# Nanobody mutants against the ATP synthase epsilon chain

The target is the ATP synthase epsilon chain of Tropheryma whipplei.

Target sequence: MATFETKVVSAKSFSLTCSATLVVARTRAGEIGIMAGHEPLLAALVPGSVKIFDSVNSVRALKTGRGFLCMNNNVLEIVASDIEVDTLEQLHGA

Starting nanobody, numbered sequentially rather than by an antibody scheme: QVQLQESGGGLVQPGGSLRLSCAASGSLSSFYLMGWYRQPPGKQREWVATIYRDGRTEYADSVKGRFAISRDNAKNTVYLQMNDLKPEDTAVYYCNAPDSEGVSWGQGTQVTVSS

Backbone model:
């Protein structure tokens, strides 16, 4: 399954690097879903949730402040003012 | 929240074929991707195939050329056509669909390949 590297950092102590199959975030232009091989992209991140899915569909939810995201050469970088890891994995089941 | 329901599993001889179905309670166009996974007896769940929103497909090396993932948006259903089945394909097969609310899994359907 195709993956891409995801780097999430804040100006403070938060730093996360992981392999993702899908990242869902909110930008000033609306919701965006980023997958492996996405075209180069620079977007303004609004305060909200960033969800990072891995190859076994575990999800990490981050609560972020303002920032930006940049996808280039199959690497996604997210930089935000405030970042909290809120929930480990959350499955949507019956 | 979207619910997923697998069907189509069963007992088949080596070299046989099965088609699995994954019916969604909502529109398939709301997902960025959908996938099939399997859990062989006594092993970890492993990725099998993915279909992306734009129609691209990917397969695990072990199933390339034998399995085909497809979808029917009118029926809100994703399929896994499994041909030339082998005993190592024996597993519980799960479909899933990550979205903005999280990830949905079905209950699974058993596929057994035995002579």
């Amino acid at each position: 399954m195709a993956t891409f590297e995801t780097k999430v950092v804040s100006a403070k102590s938060f730093s996360l690097t992981c392999s993702a199959t899908l990242v869902v975030a909110r930008t000033r232009a609306g919701e965006i879903g980023i997958m492996a091989g996405h075209e180069p992209l620079l977007a303004a991140l609004v305060p909200g949730s960033v969800k990072i899915f891995d190859s076994v569909n575990s999800v990490r939810a981050l609560k972020t402040g303002r920032g930006f995201l940049c996808m280039n050469n199959n690497v996604l970088e997210i930089v935000a003012s405030d970042i909290e890891v809120d929930t480990l994995e959350q499955l949507h089941g019956a | 929240q979207v619910q997923l329901q697998e069907s189509g599993g069963g007992l088949v001889q080596p070299g046989g074929s099965l088609r699995l179905s994954c019916a969604a309670s909502g529109s398939l166009s709301s997902f960025y991707l959908m996938g099939w996974y399997r859990q062989p007896p006594g092993k970890q769940r492993e990725w099998v195939a993915t279909i992306y929103r734009d129609g691209r497909t990917e397969y695990a090396d072990s199933v390339k050329g034998r399995f085909a993932i497809s979808r029917d948006n009118a029926k809100n259903t994703v399929y896994l056509q499994m041909n030339d089945l082998k005993p190592e394909d024996t597993a519980v097969y799960y479909c899933n669909a990550p979205d903005s609310e999280g990830v949905s899994w079905g209950q699974g359907t058993q596929v057994t390949v035995s002579s």

All structures and outcomes described here are computed predictions, and none is an experimental measurement.

## CDR3 and CDR1 against the target's strands

The first mutant carries V103L, in CDR3 of the binder. In the starting design, which serves as the parent sequence, V103 rests against target F53 and N57. The modelled interface deteriorates sharply. The mutant has no reliable predicted binding mode, so no contacts can be assigned to the leucine. Leucine keeps the hydrophobic character of valine but reaches farther and branches at a different carbon, and this parent sequence apparently does not accommodate the altered shape. The mutation is not retained.

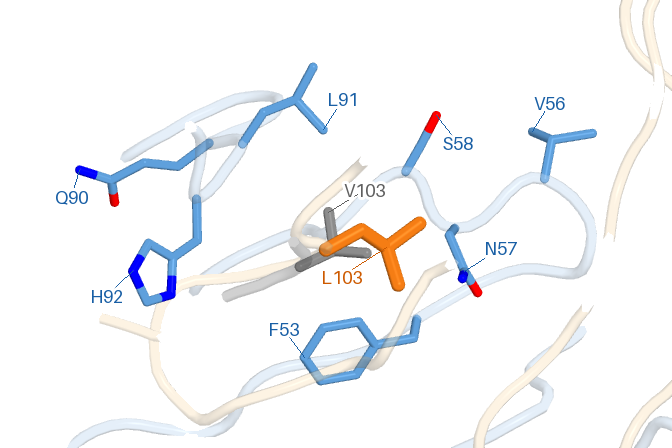
V103L overlaid on the parent's pose near target F53, N57 and L91, with the old side chain in gray, the new one in orange and target residues in blue. Each close-up shows one of several predicted models, with close polar atoms joined by dashes; the description keeps to bonds found in a majority of the models.

S100E also lies in CDR3, where binder S100 forms a hydrogen bond through its backbone to target K51. The result is a large deterioration of the modelled interface, and the binder can no longer be placed with confidence. Glutamate has the same backbone groups as serine, which points to the side chain as the cause. It may bring a negative charge too close to target E31, or simply need more room than the site offers. The parent sequence keeps S100.

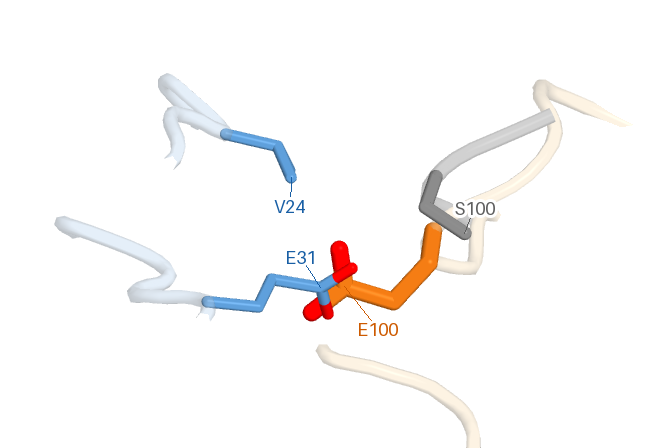
S100E superimposed on the parent's pose, with target V24 and E31.

In CDR1, Y32F removes the hydroxyl group from a binder tyrosine that lies against target L22, V24 and G33 and hydrogen-bonds to target E31. With this mutation the modelled interface deteriorates severely, and the prediction settles on no dependable complex. Phenylalanine retains the ring but cannot donate a hydrogen bond to a carboxylate. The likely lesson is that nonpolar contact alone is insufficient here and that the bond to E31 helps fix the binder's position. Y32 stays.

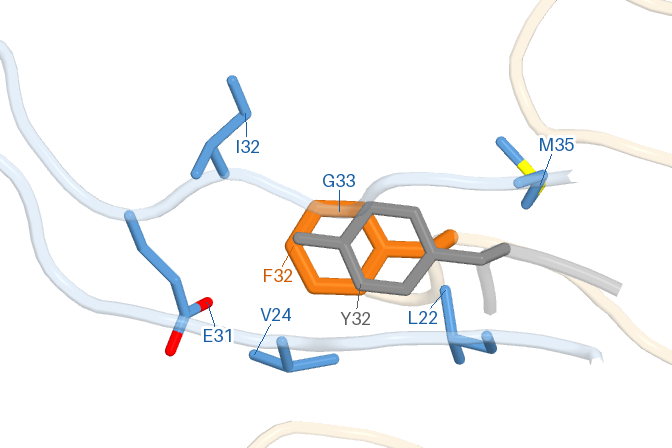
Y32F among target L22, V24, E31, G33 and M35.

The adjacent CDR1 position receives L33Y. The binder's original leucine only grazes target M1, T21, L22 and M35. The modelled interface improves. Y33 makes close contact with target M1, T21 and L22, and forms hydrogen bonds to target T21 and N57. Elsewhere, binder Y52 gains contact with target M1, while binder Y37 loses its hydrogen bond to the backbone of target S55 and binder W105 draws away from target N57. The larger ring probably fills space that leucine leaves open and carries a hydroxyl within reach of polar partners, which seems to outweigh those losses. The L33Y mutant becomes the parent sequence.

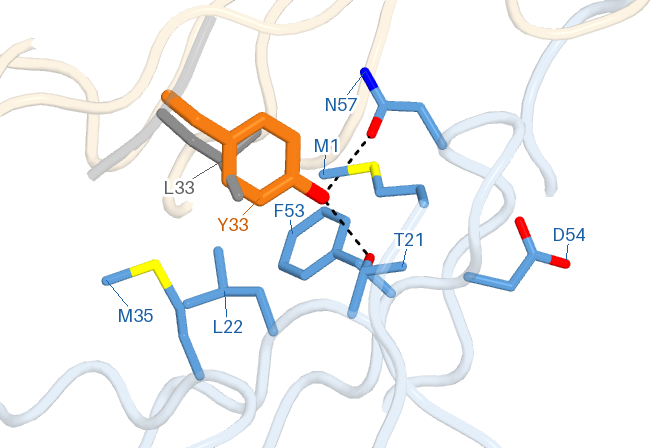
L33Y with target M1, T21, L22, M35 and N57.

## Acidic, polar and proline residues in CDR3 and CDR2

E101D shortens an acidic side chain in CDR3 by one methylene group. In the parent sequence, binder E101 has only a marginal contact with target L88. A marked deterioration of the modelled interface follows. D101 sits loosely near target K51 and Q90, binder W105 picks up contact with target H92, and binder Y33 loses its close packing with target T21. These distant changes suggest a small shift of the whole binder, though they do not fully explain so large an effect. Glutamate is kept.

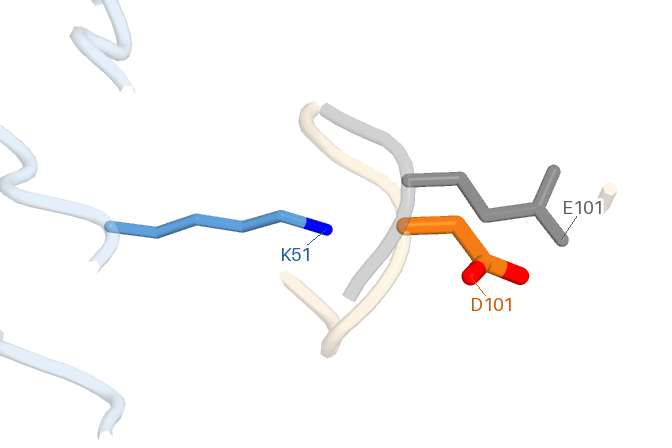
E101D beside target K51.

The next mutant, Y52F, alters a CDR2 tyrosine of the binder that lies against target M1 and M35. The modelled interface deteriorates greatly, leaving no trustworthy arrangement of the two chains. The parent's contacts offer little explanation, since phenylalanine should suit methionine neighbours and Y52 shows no hydrogen bond to the target. Its hydroxyl may instead support the binder's own loop or keep an exposed edge of the ring compatible with water. The parent sequence is unchanged.

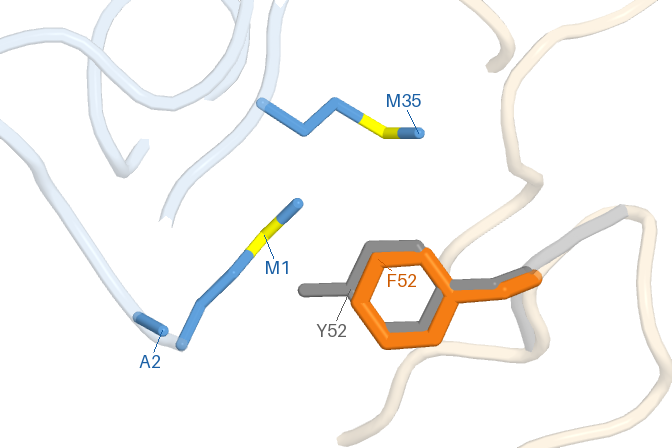
Y52F near target M1, A2 and M35.

N96R replaces a short amide in CDR3 with a long, positively charged side chain. Binder N96 hydrogen-bonds to target N57 in the starting design but only brushes it in the current parent sequence. Here the modelled interface deteriorates by a wide margin, and the binding mode becomes uncertain. Arginine plausibly crowds the area around target N57, which binder Y33, P98 and V103 already approach. This mutation is dropped.

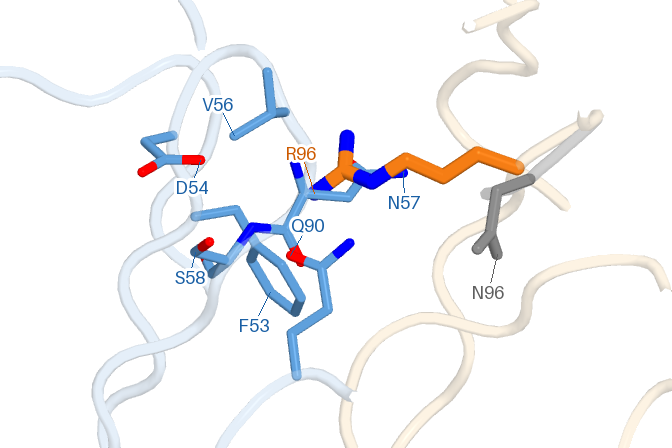
N96R laid over the parent's pose, near target F53, D54, V56 and N57.

Two residues farther along CDR3, P98A exchanges a proline that contacts target L22, F53 and N57 for an alanine. This mutation improves the modelled interface. A98 retains only the contact with target F53. Binder W105 regains its contact with target N57, whereas binder Y33 loses its hydrogen bond to that residue and binder T50 loosens from target M1. Since more contacts are lost than gained, the benefit is not readily explained by them. Removing the proline ring may let CDR3 take a less strained shape while a methyl group still meets F53. The parent sequence now carries L33Y+P98A.

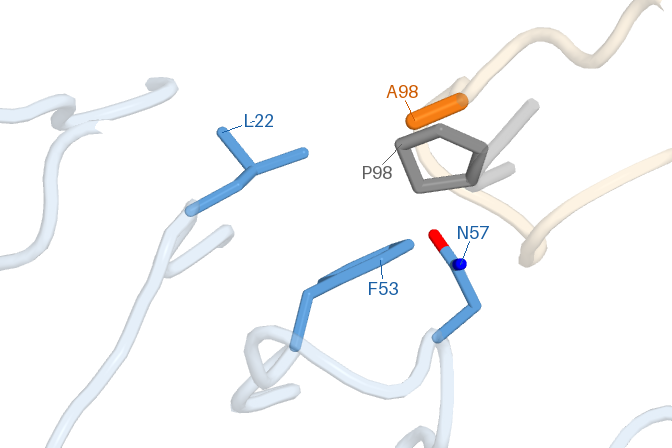
P98A with target L22, F53 and N57.

## The CDR2 rim and the strand-facing positions

R56P lies at the rim of the interface, where binder R56 of CDR2 makes only light contact with target A36. The modelled interface deteriorates. P56 has no consistent contact with the target. Losing so faint an interaction hardly accounts for the outcome, so the arginine may contribute indirectly, through its charge or its effect on the shape of CDR2. R56 is retained.

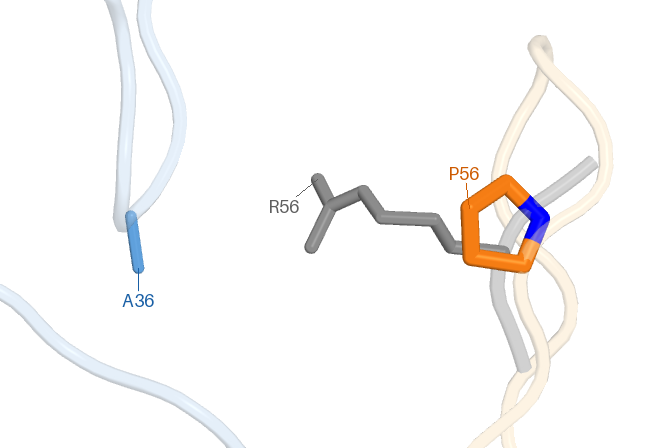
R56P next to target A36.

Y32T puts a small hydroxyl-bearing residue in CDR1. In this parent sequence, binder Y32 nestles against target L22, V24, G33 and M35, with hydrogen bonds to target E31 and the backbone of target G33. The modelled interface deteriorates drastically, and no credible bound orientation emerges. Threonine is probably too short to cover the nonpolar patch or to deliver its hydroxyl to the same partners. Taken with Y32F, this suggests that the site needs ring and hydroxyl together. The tyrosine remains.

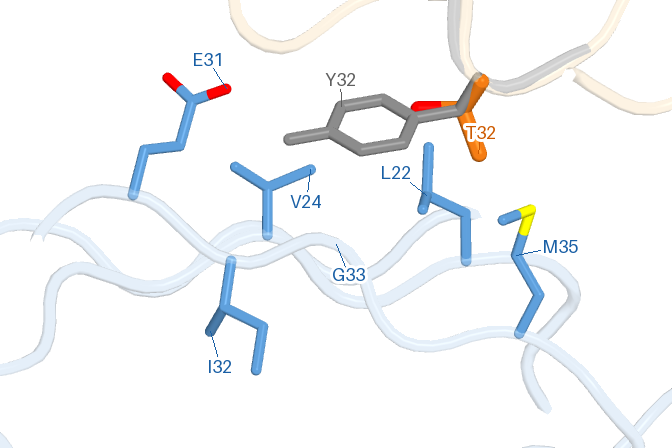
Y32T overlaid on the parent's pose, among target L22, V24, E31, G33 and M35.

V103L is next introduced into the L33Y+P98A parent sequence, in which binder V103 contacts target F53, N57 and L91. This time the modelled interface improves. L103 keeps the contacts with F53 and N57 and meets target V59 in place of L91. Binder Y37 comes to rest against target N57, while binder N96 gives up a hydrogen bond that it makes to N57 in this parent. The longer side chain appears to join the hydrophobic surfaces of F53 and V59.

The same mutation is strongly unfavourable in the starting design, so its effect depends on the surrounding sequence. A looser CDR3 after P98A could make room for leucine, but L33Y is also present, and no mutant separates their roles. The parent sequence becomes L33Y+P98A+V103L.

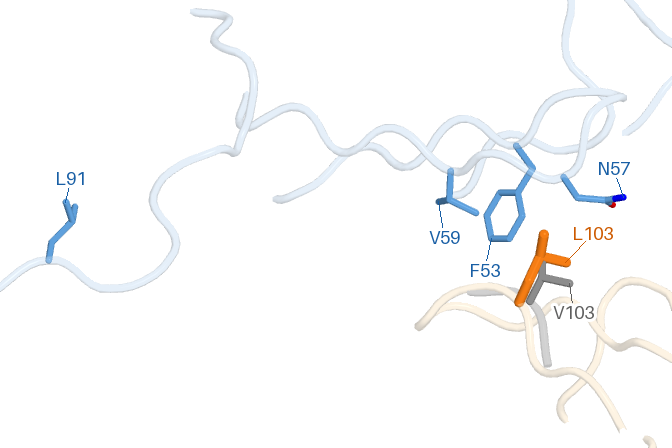
V103L with target F53, N57, V59 and L91.

## CDR2 and CDR1 near the target's loops

R56V places a short, branched hydrophobic residue in CDR2, where binder R56 still only skims target A36. The modelled interface deteriorates substantially. V56 forms no lasting contact with the target, and the contacts again leave the size of the effect unexplained. Because valine lacks proline's ring, a backbone restriction peculiar to proline cannot account for both results, and loss of the long, charged side chain is a likelier shared cause. The mutation is discarded.

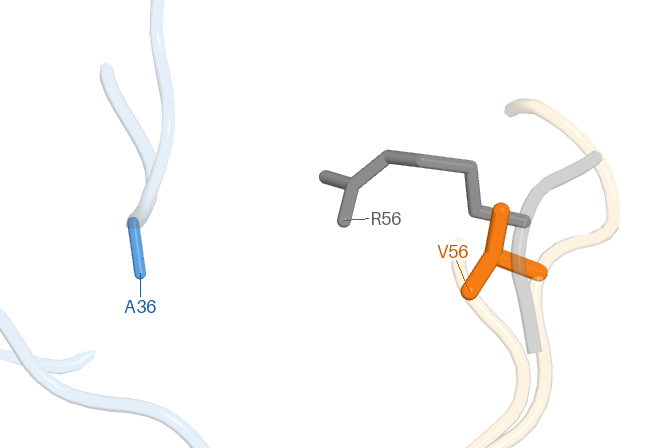
R56V in the vicinity of target A36.

T50V swaps a hydroxyl for a methyl group with little change in size. Binder T50, in CDR2, is only loosely in contact with target M1. For this mutant, the deterioration of the modelled interface is large. V50 does fit more closely against target M1, but binder E58 loses its own contact with that methionine. This exchange is a weak explanation on its own, and the threonine hydroxyl may help organise the binder's surface around the target's N terminus. The parent sequence keeps T50.

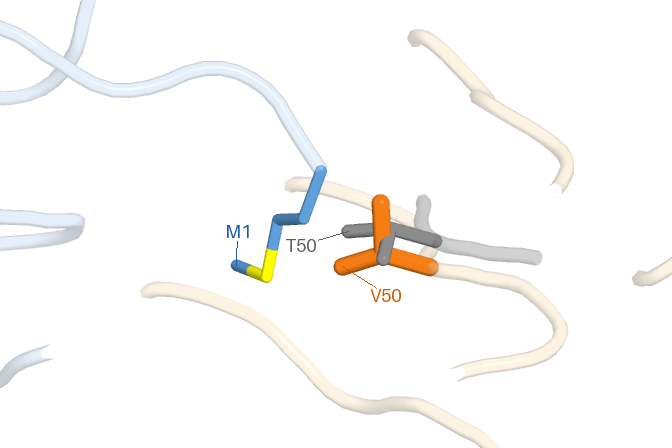
T50V beside target M1.

R56F tests an aromatic ring in place of the binder arginine that grazes target A36. The modelled interface deteriorates considerably. Despite its bulk, F56 finds no stable partner on the target. Proline, valine and phenylalanine differ widely in shape, yet all are nonpolar and none engages the target. The position therefore seems to favour a polar or charged residue, although the contacts do not show why. Arginine stays in place.

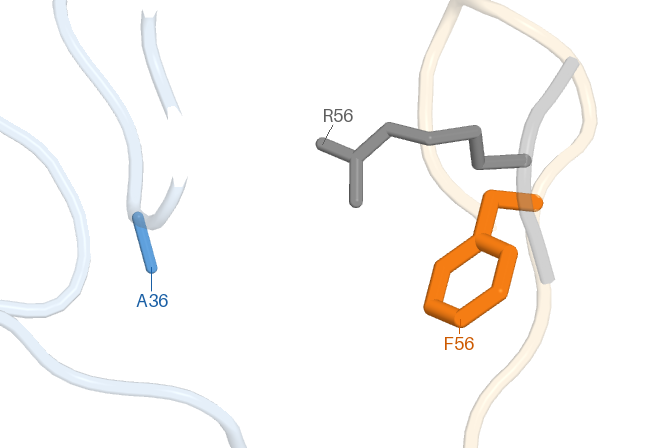
R56F shown with target A36.

Y32N offers an amide in place of the CDR1 tyrosine, which covers target L22, V24, G33 and M35 and hydrogen-bonds to E31 and the G33 backbone. A steep deterioration of the modelled interface results, with no well-defined placement of the binder. Asparagine can form hydrogen bonds, but like threonine it lacks the reach and broad nonpolar face of tyrosine. This supports the inference that the site requires both packing and a precisely positioned donor. Y32 is preserved.

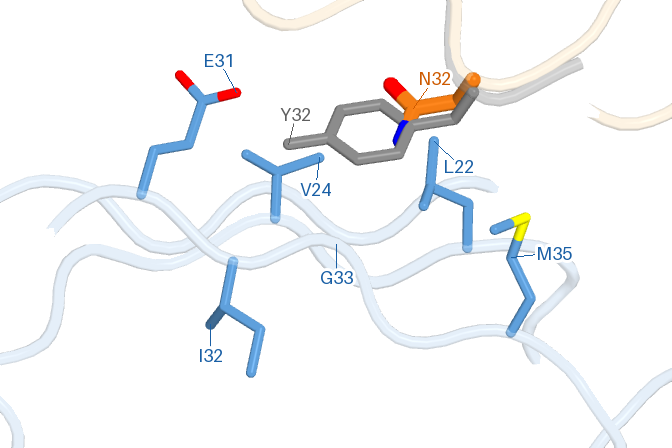
Y32N superimposed on the parent's pose, with target L22, V24, E31, G33 and M35.

T50W introduces the largest side chain at the CDR2 position where binder T50 lightly meets target M1. The modelled interface deteriorates heavily, and the prediction yields no convincing complex. The indole ring may collide with the target's N terminus or with neighbouring binder residues. Size cannot be the whole explanation at this position, because valine also fares poorly, and both mutations remove the threonine hydroxyl. The mutation is not adopted.

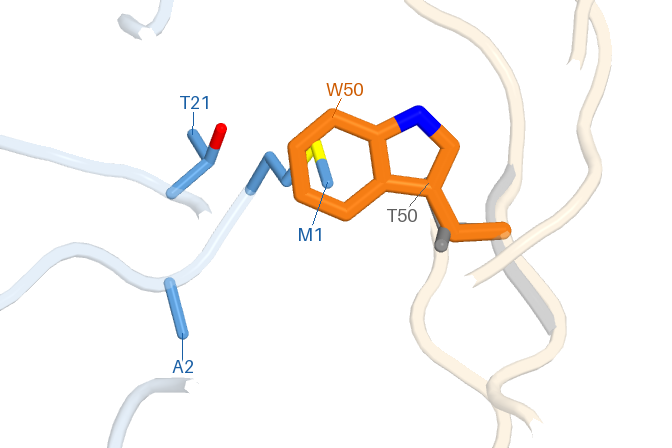
T50W laid over the parent's pose, near target M1, A2 and T21.

## What the predictions favour on this target

The best design overall carries L33Y+P98A+V103L. Its modelled interface improves greatly on that of the starting design and is predicted with confidence.

Final nanobody: QVQLQESGGGLVQPGGSLRLSCAASGSLSSFYYMGWYRQPPGKQREWVATIYRDGRTEYADSVKGRFAISRDNAKNTVYLQMNDLKPEDTAVYYCNAADSEGLSWGQGTQVTVSS

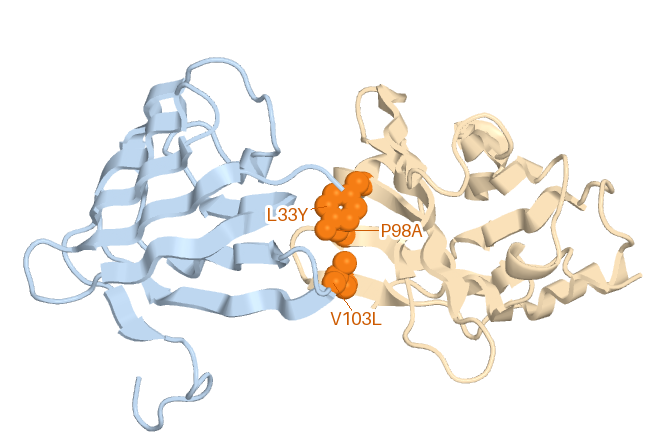
The whole final complex, with the target in pale blue, the binder in pale orange and the side chains that differ from the start as orange spheres.

The predictions favour adjacent tyrosines in CDR1, each combining nonpolar contact with hydrogen bonding. Binder Y32 covers target L22, V24, G33 and M35 and bonds to E31 and the G33 backbone. Binder Y33 lies against target M1, T21 and L22 and bonds to T21.

In CDR3, the favoured pattern is a small alanine at binder position 98 against target F53, with leucine at 103 spanning target F53, N57 and V59. Leucine is favoured only with Y33 and A98 already present. Binder S100 supplies a small polar side chain that hydrogen-bonds to target E31, and E101 a carboxylate that forms a salt bridge with target K51. Both also bond to K51 through their backbones.

Around these loops, binder Y37 and W105 flank target N57, with Y37 also hydrogen-bonding to it. Binder W47 and E58 meet target M1, E58 also bonds to the backbone of target A2, and Y52 rests on target M35.

The predictions disfavour removing the hydroxyl at binder positions 32, 50 or 52, shrinking Y32 to a small polar residue, placing arginine at 96 or glutamate at 100, shortening E101, and making position 56 nonpolar. Binder T50 and R56 are worth preserving even though they have little direct contact with the target.